Nanobody edits against an ACT domain-containing protein

The target is an ACT domain-containing protein from Gottschalkiaceae bacterium SANA.

Target sequence: MQTIYARLDKGMDSFIRVTSTLRRREFEITGMNLQAVTSGEGSHEMHIQLQGTHPETAERAMQQLEKLVDVTSIQLLKEEV

Starting nanobody, numbered sequentially and not by an antibody scheme: QVQLQESGGGLVQAGDSLRLSCTTSGSTFIVYAVGWFRQAPGEEREFGASIRLSGVAKYADSVKGRFTISRDNAKNTVYLQMNSLKAEDTAVYYCAARLSASGWDSGRYDYWGQGTQVTVSS

Predicted structure:
């Protein structure tokens, strides 16, 4: 399982756009979380769990999401123990 | 706040090999891309090689066939194997890192190491 972290600047609209993009590109999403950034300026953070462990899968997803104008940051989390 | 630590530099003879390491720390994120750059005295810093998350690598023409870049994501480490070293390879070698996919192919890197000296004597 691989977890992508995204910063979003248009709340639910950004969340819908991210999830629609991932579904259209046939990524297998195993979990998602959306939270407001309590110390941030009107932005949200999103965690996206993808099925699989291959770095190529995460790279493809990050490249697709980086194209979205309302995604201000996209990064891959390190695996937890 | 990605911190980068280069190691493996030193003094070698022409024709020898060296292996440089770049270890990244200080972030909850996996580094998307790592690049190796080098700078000889009085010269501009130049691109040597880079590797992205998938393992796809790029090389400057001057080092193709002699240098090999690889990464071990479990150790947060990127390696530069330098074979058939020449006097012209003498430089300070820097690693640089980028956390996101955007802009990596333009040579833009957000975090830089302090550098490690490689000296190749005739």
């Amino acid at each position: 399982m691989q977890t992508i972290y995204a910063r979003l600047d248009k709340g639910m609209d950004s969340f819908i756009r991210v999830t629609s993009t991932l579904r259209r590109r046939e990524f297998e999403i195993t979990g998602m979380n959306l939270q407001a950034v309590t110390s941030g300026e009107g932005s949200h953070e999103m965690h996206i769990q993808l099925q699989g462990t291959h770095p190529e899968t995460a790279e493809r997803a990050m490249q697709q999401l980086e194209k979205l104008v309302d995604v201000t940051s996209i990064q891959l989390l390190k695996e937890e123990v | 706040q990605v911190q980068l630590q280069e190691s493996g530099g030193g003094l070698v003879q022409a024709g020898d090999s060296l292996r440089l390491s770049c270890t990244t720390s200080g972030s909850t994120f996996i580094v998307y891309a790592v690049g190796w750059f080098r700078q000889a005295p009085g010269e501009e810093r130049e691109f040597g090689a880079s590797i992205r998350l998938s393992g796809v690598a790029k090389y400057a023409d001057s080092v193709k066939g002699r240098f090999t870049i690889s990464r071990d994501n479990a150790k947060n480490t990127v390696y530069l194997q330098m074979n058939s070293l020449k006097a012209e390879d003498t430089a300070v070698y820097y690693c640089a890192a980028r956390l996101s996919a955007s802009g990596w192919d333009s040579g833009r890197y957000d975090y830089w190491g302090q550098g490690t000296q490689v000296t190749v004597s005739s």

All structures and changes in binding here are computed predictions, not measurements.

The first mutant has alanine in place of Ser54, a CDR2 residue that lies against target Glu56 and Glu59 and hydrogen-bonds to Glu59 through both side chain and backbone. Edited this way, the binder is predicted to bind about as strongly. The side-chain bond goes, as does binder Leu53's contact with target Pro55, while binder Ala101 gains a backbone bond with target Ile74. The hydroxyl seems dispensable, and the starting design remains the incumbent.

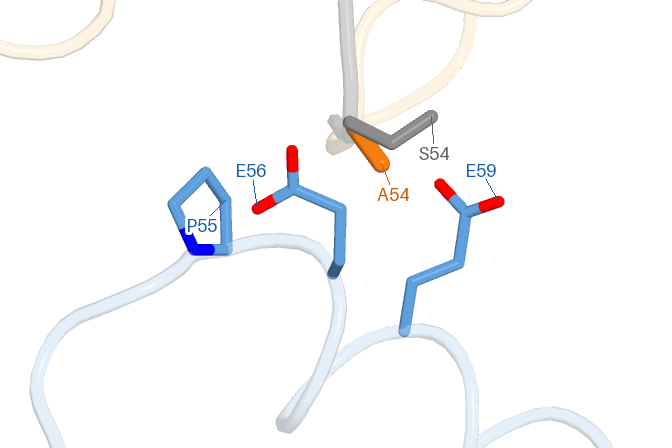
Alanine in place of Ser54, with the old side chain gray, the new one orange, and target Pro55, Glu56 and Glu59 blue. These views use one predicted model apiece and draw its polar contacts as dashes; a bond that most other predictions lack is treated as absent in the text.

Next comes tryptophan in place of Tyr32, which reaches from CDR1 to a target helix, touching Glu59 and Met62 and hydrogen-bonding to Glu59 and Gln63. The edit renders predicted binding much weaker. No reliable bound arrangement emerges; the larger ring may fit poorly where the phenol sat.

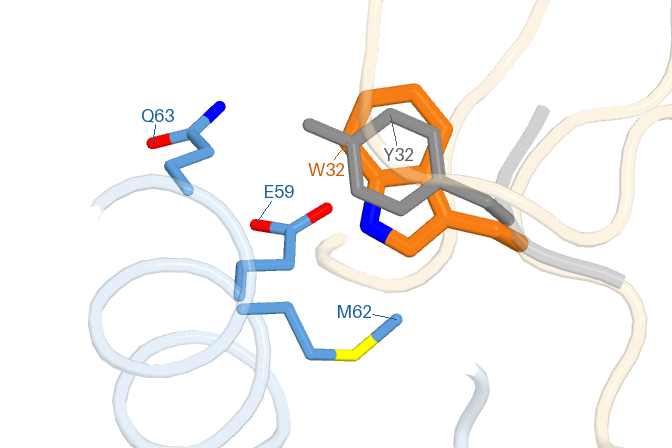
Tryptophan in place of Tyr32, with target Glu59, Met62 and Gln63.

Another mutant has aspartate in place of Ser54, beside target Glu56 and Glu59. When it is introduced, the modelled complex is far weaker. The binder's placement is uncertain, but since alanine is tolerated, repulsion from the glutamates is a likely cause.

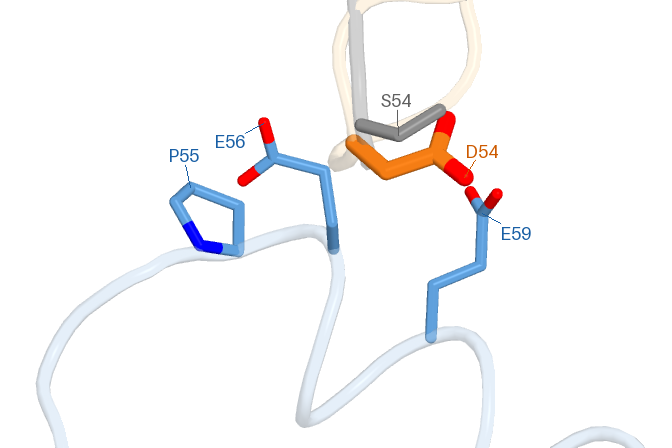
Aspartate in place of Ser54, overlaid on the earlier pose beside target Pro55, Glu56 and Glu59.

Valine in place of Ile30 alters a CDR1 residue that touches target loop residues Leu76, Leu77 and Lys78 and pairs backbones with Leu76. This mutant's predicted binding is stronger than the incumbent's, and the edit is carried forward. Valine keeps the backbone hydrogen bond and all the packing except that with Leu77. The smaller branched side chain may fit more easily, though the contacts do not explain the gain.

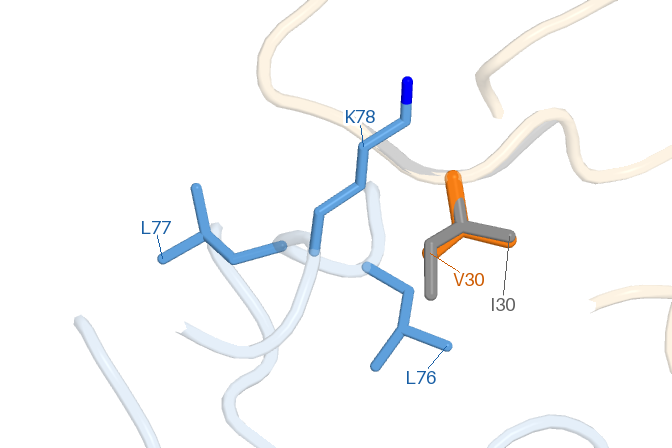
Valine in place of Ile30, with target Leu76, Leu77 and Lys78.

Aspartate in place of Leu53 changes a CDR2 residue that nestles among target Pro55, Ala58, Glu59 and Leu76, its backbone bonded to Glu59. With this edit, computed binding comes out far weaker than for the incumbent. No dependable pose is found. A carboxylate is probably costly to bury in a largely nonpolar patch next to a glutamate.

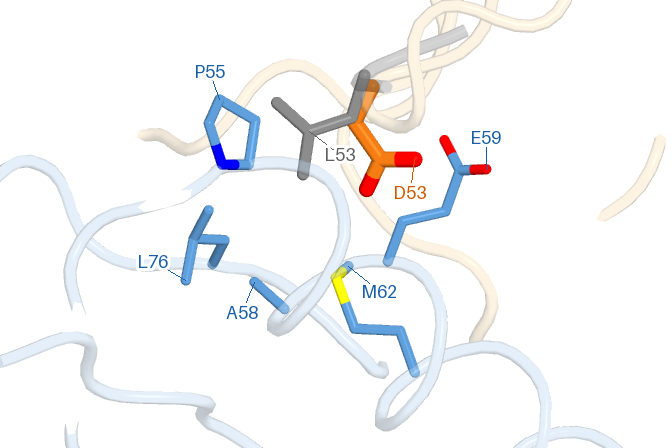
Aspartate in place of Leu53, overlaid on the earlier pose with target Pro55, Ala58, Glu59, Met62 and Leu76.

Glycine in place of Trp104 removes a CDR3 side chain that has no persistent contact with the target. If so edited, the binder is expected to bind about as strongly. Glycine makes no lasting contact either, which probably explains the tie, and the incumbent keeps tryptophan.

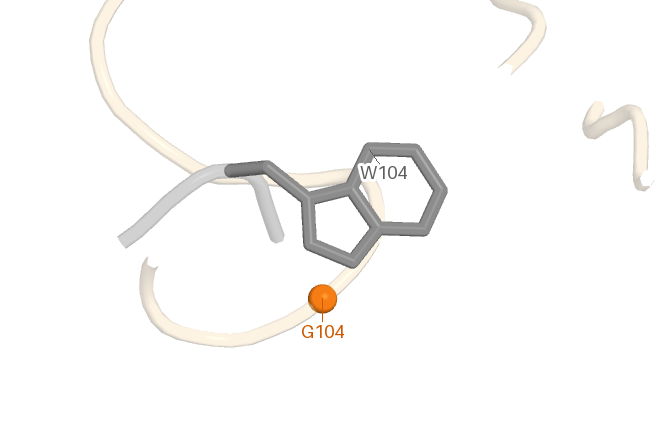
Glycine in place of Trp104, with the old binder overlaid on the new pose and no target residue near enough to draw.

Alanine in place of Ser54 returns on the Val30 background, where the serine still touches target Glu56 and bonds to Glu59. The edit leaves predicted binding neither clearly stronger nor weaker, and is not kept. Alanine preserves the packing and the backbone bond, which apparently suffice, and binder Ser100 picks up a contact with target Ser73.

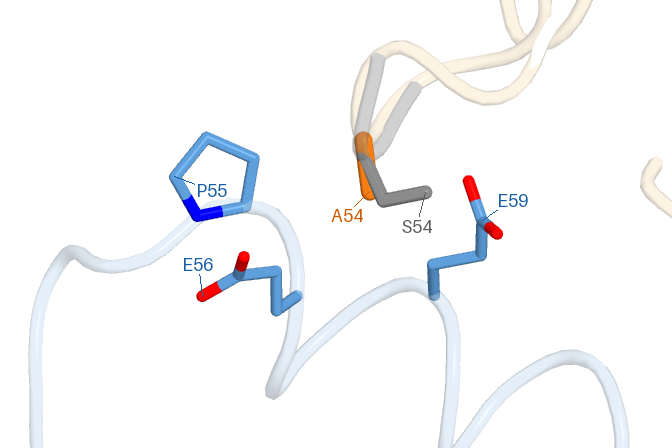
Alanine in place of Ser54, near target Pro55, Glu56 and Glu59.

The next mutant has arginine in place of Tyr32, whose ring in this incumbent rests against target Glu59 and Met62. When arginine is introduced, the predicted complex is much weaker. It touches Met62 and forms salt bridges with target Glu59 and Glu66, but Glu59 loses its packing and salt bridge with binder Arg52 and its bond to binder Leu53's backbone. The new charge may displace existing interactions instead of adding to them.

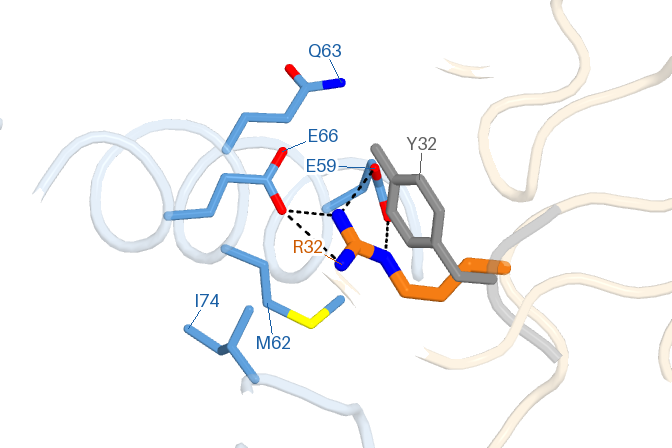
Arginine in place of Tyr32, with target Glu59, Met62, Gln63, Glu66 and Ile74.

Tyrosine in place of Leu53 puts a ring where leucine meets target Pro55, Ala58, Glu59 and Leu76. This mutant's modelled binding is weaker than the incumbent's. Tyrosine retains Pro55 and Leu76 but loses Ala58 and Glu59, including the backbone bond. It seems to supply some nonpolar contact in a less suitable shape.

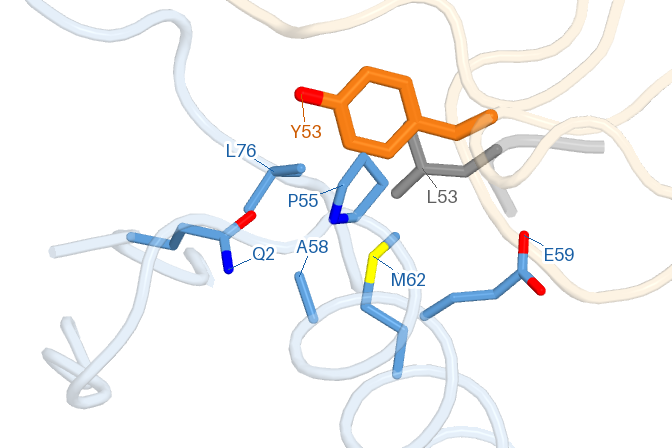
Tyrosine in place of Leu53, with target Gln2, Pro55, Ala58, Glu59, Met62 and Leu76.

Leucine in place of Phe29 replaces a CDR1 ring that spans target strand residue Tyr5 and loop residues Gln75, Leu76 and Leu77. With leucine, predicted binding comes out far weaker. It reaches only Gln75 and Leu77, while binder Leu53 and Leu99 lose touch with target Leu76 and Gln75, respectively. New hydrogen bonds from binder Ser102 to the target backbone at Ser73 and Ile74 apparently cannot make up for the broad aromatic surface.

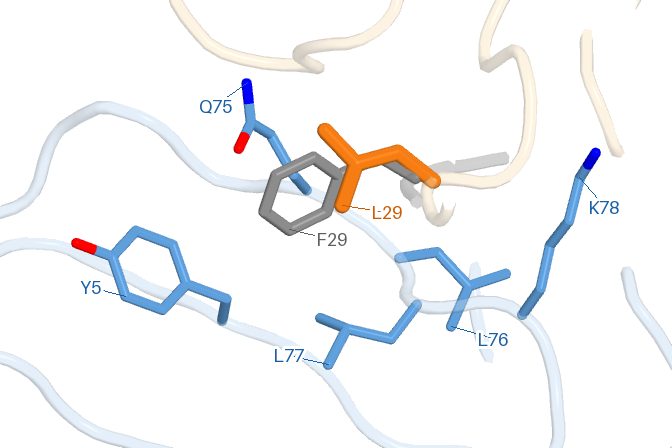
Leucine in place of Phe29, with target Tyr5, Gln75, Leu76, Leu77 and Lys78.

Valine in place of Leu53 shortens the side chain lying between target Pro55, Ala58, Glu59 and Leu76. If the binder carries this edit, it is predicted to bind much less strongly. Only packing against Glu59 survives, suggesting that a nonpolar side chain here also needs leucine's reach.

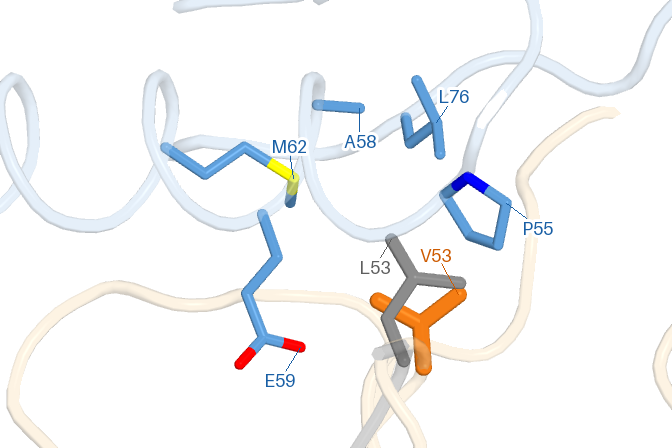
Valine in place of Leu53, with target Pro55, Ala58, Glu59, Met62 and Leu76.

Histidine in place of Tyr32 changes the ring that lies against target Glu59 and Met62. The edit renders the binder's expected affinity much lower. The complex cannot be modelled with confidence, but a smaller, more polar ring may cover the methionine poorly.

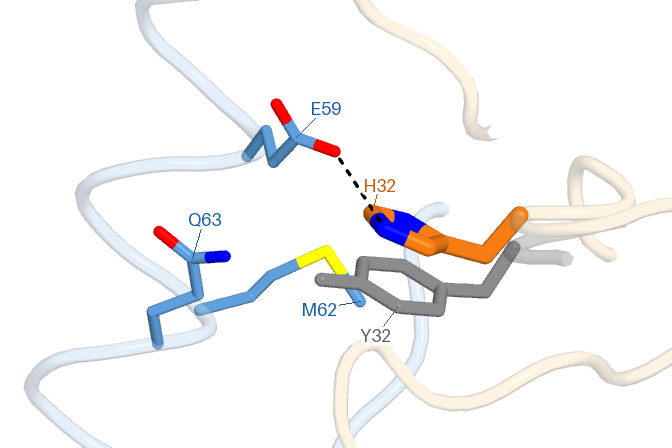
Histidine in place of Tyr32, with target Glu59, Met62 and Gln63.

Glycine in place of Tyr32 leaves no side chain facing target Glu59 and Met62. When it is introduced, the computed complex is far weaker. Again no convincing pose appears. Alongside tryptophan, arginine and histidine, this suggests that the site depends on tyrosine's particular size and chemistry.

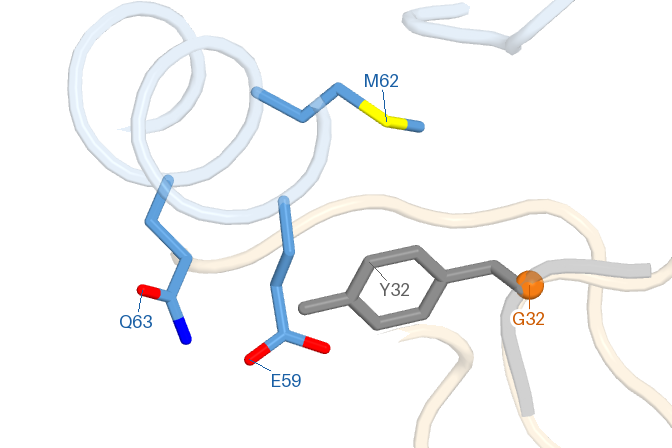
Glycine in place of Tyr32, overlaid on the earlier pose with target Glu59, Met62 and Gln63.

Aspartate in place of Ser54, the neighbour of target Glu56 and Glu59, is now tried with Val30 present. This mutant's predicted binding is far weaker than the incumbent's. Its bound position is unresolved, and charge repulsion remains the likely reason.

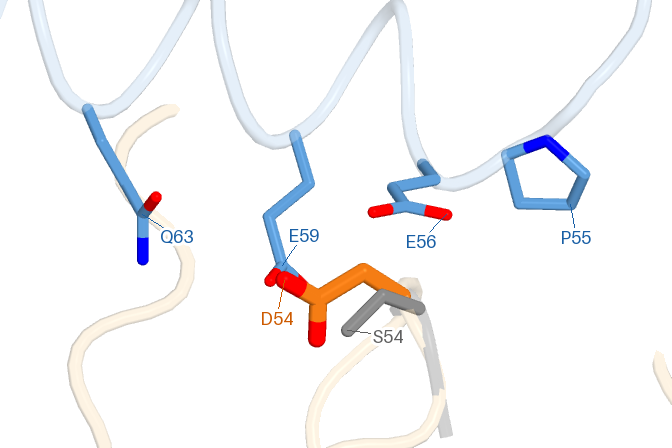
Aspartate in place of Ser54, overlaid on the earlier pose with target Pro55, Glu56, Glu59 and Gln63.

Leucine in place of Ala33 enlarges a CDR1 residue that makes no consistent target contact. With this edit, modelled binding comes out stronger, and the mutant becomes the incumbent. Leucine also stays off the target, but binder Leu53, Ser100 and Ala101 gain contacts with target Met62, Ser73 and Ile74, respectively. The added bulk may act indirectly by positioning CDR2 and CDR3.

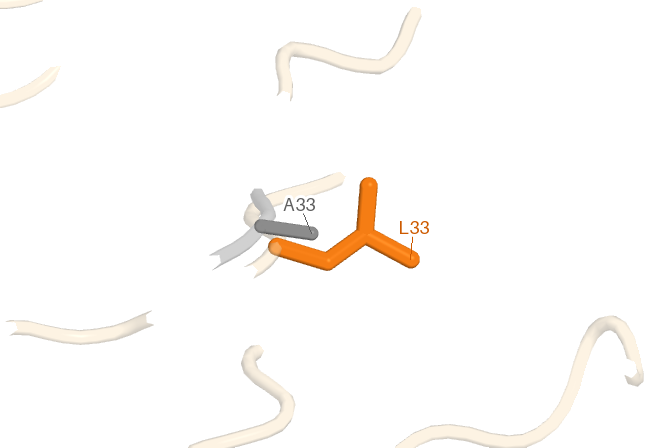
Leucine in place of Ala33, with no target residue near enough to draw.

Glycine in place of Trp104 is tried on this incumbent, where the tryptophan touches target Glu66. So edited, the binder is predicted to bind less strongly, and the edit is dropped. The Glu66 contact disappears, along with binder Tyr32's hydrogen bond to target Glu59 and the contacts of binder Leu53 and Ser100 with target Met62 and Ser73. The same edit is neutral before Leu33 arrives, so tryptophan probably matters only once it reaches the target.

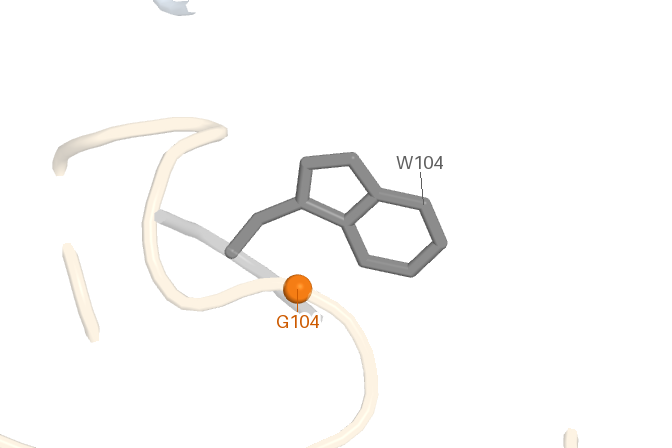
Glycine in place of Trp104, with the old binder superimposed on the new pose and no target residue within drawing range.

The best design combines Val30 and Leu33 and is predicted to bind far more strongly than the start, through a confidently modelled interface.

Final sequence: QVQLQESGGGLVQAGDSLRLSCTTSGSTFVVYLVGWFRQAPGEEREFGASIRLSGVAKYADSVKGRFTISRDNAKNTVYLQMNSLKAEDTAVYYCAARLSASGWDSGRYDYWGQGTQVTVSS

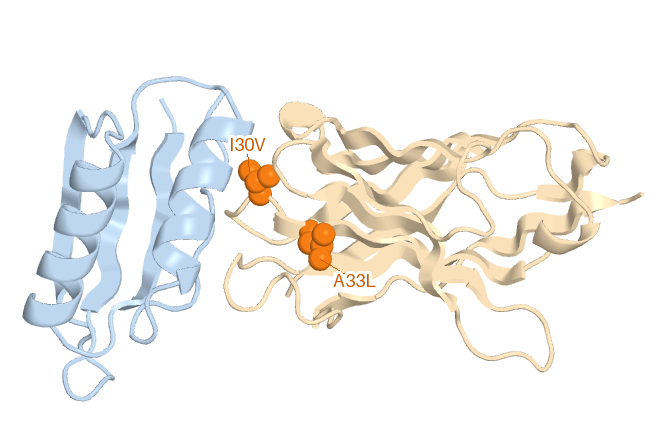
The whole final complex, with the target pale blue, the binder pale orange, and the Val30 and Leu33 side chains as orange spheres.

The predictions favor a binder that holds both the target helix from Pro55 to Glu66 and the loop from Ser73 to Lys78. Along the loop, they favor backbone hydrogen bonds from binder Ser27, Thr28 and Val30, the aromatic ring of Phe29, and compact valine over isoleucine at position 30. On the helix, they favor binder Tyr32 and the nonpolar reach of Leu53, with Arg52 pairing with target Glu59 and a small, uncharged residue at position 54. Binder Leu33 appears to support the interface indirectly, in a design where Ser100 through Ser102 bond to the target loop's backbone and Trp104 meets target Glu66.

The edits to avoid, by these predictions, are aspartate at binder position 53 or 54, a shorter or bulkier side chain at 53, leucine at 29, any of the tested replacements for Tyr32, and removal of the Trp104 side chain once it touches the target.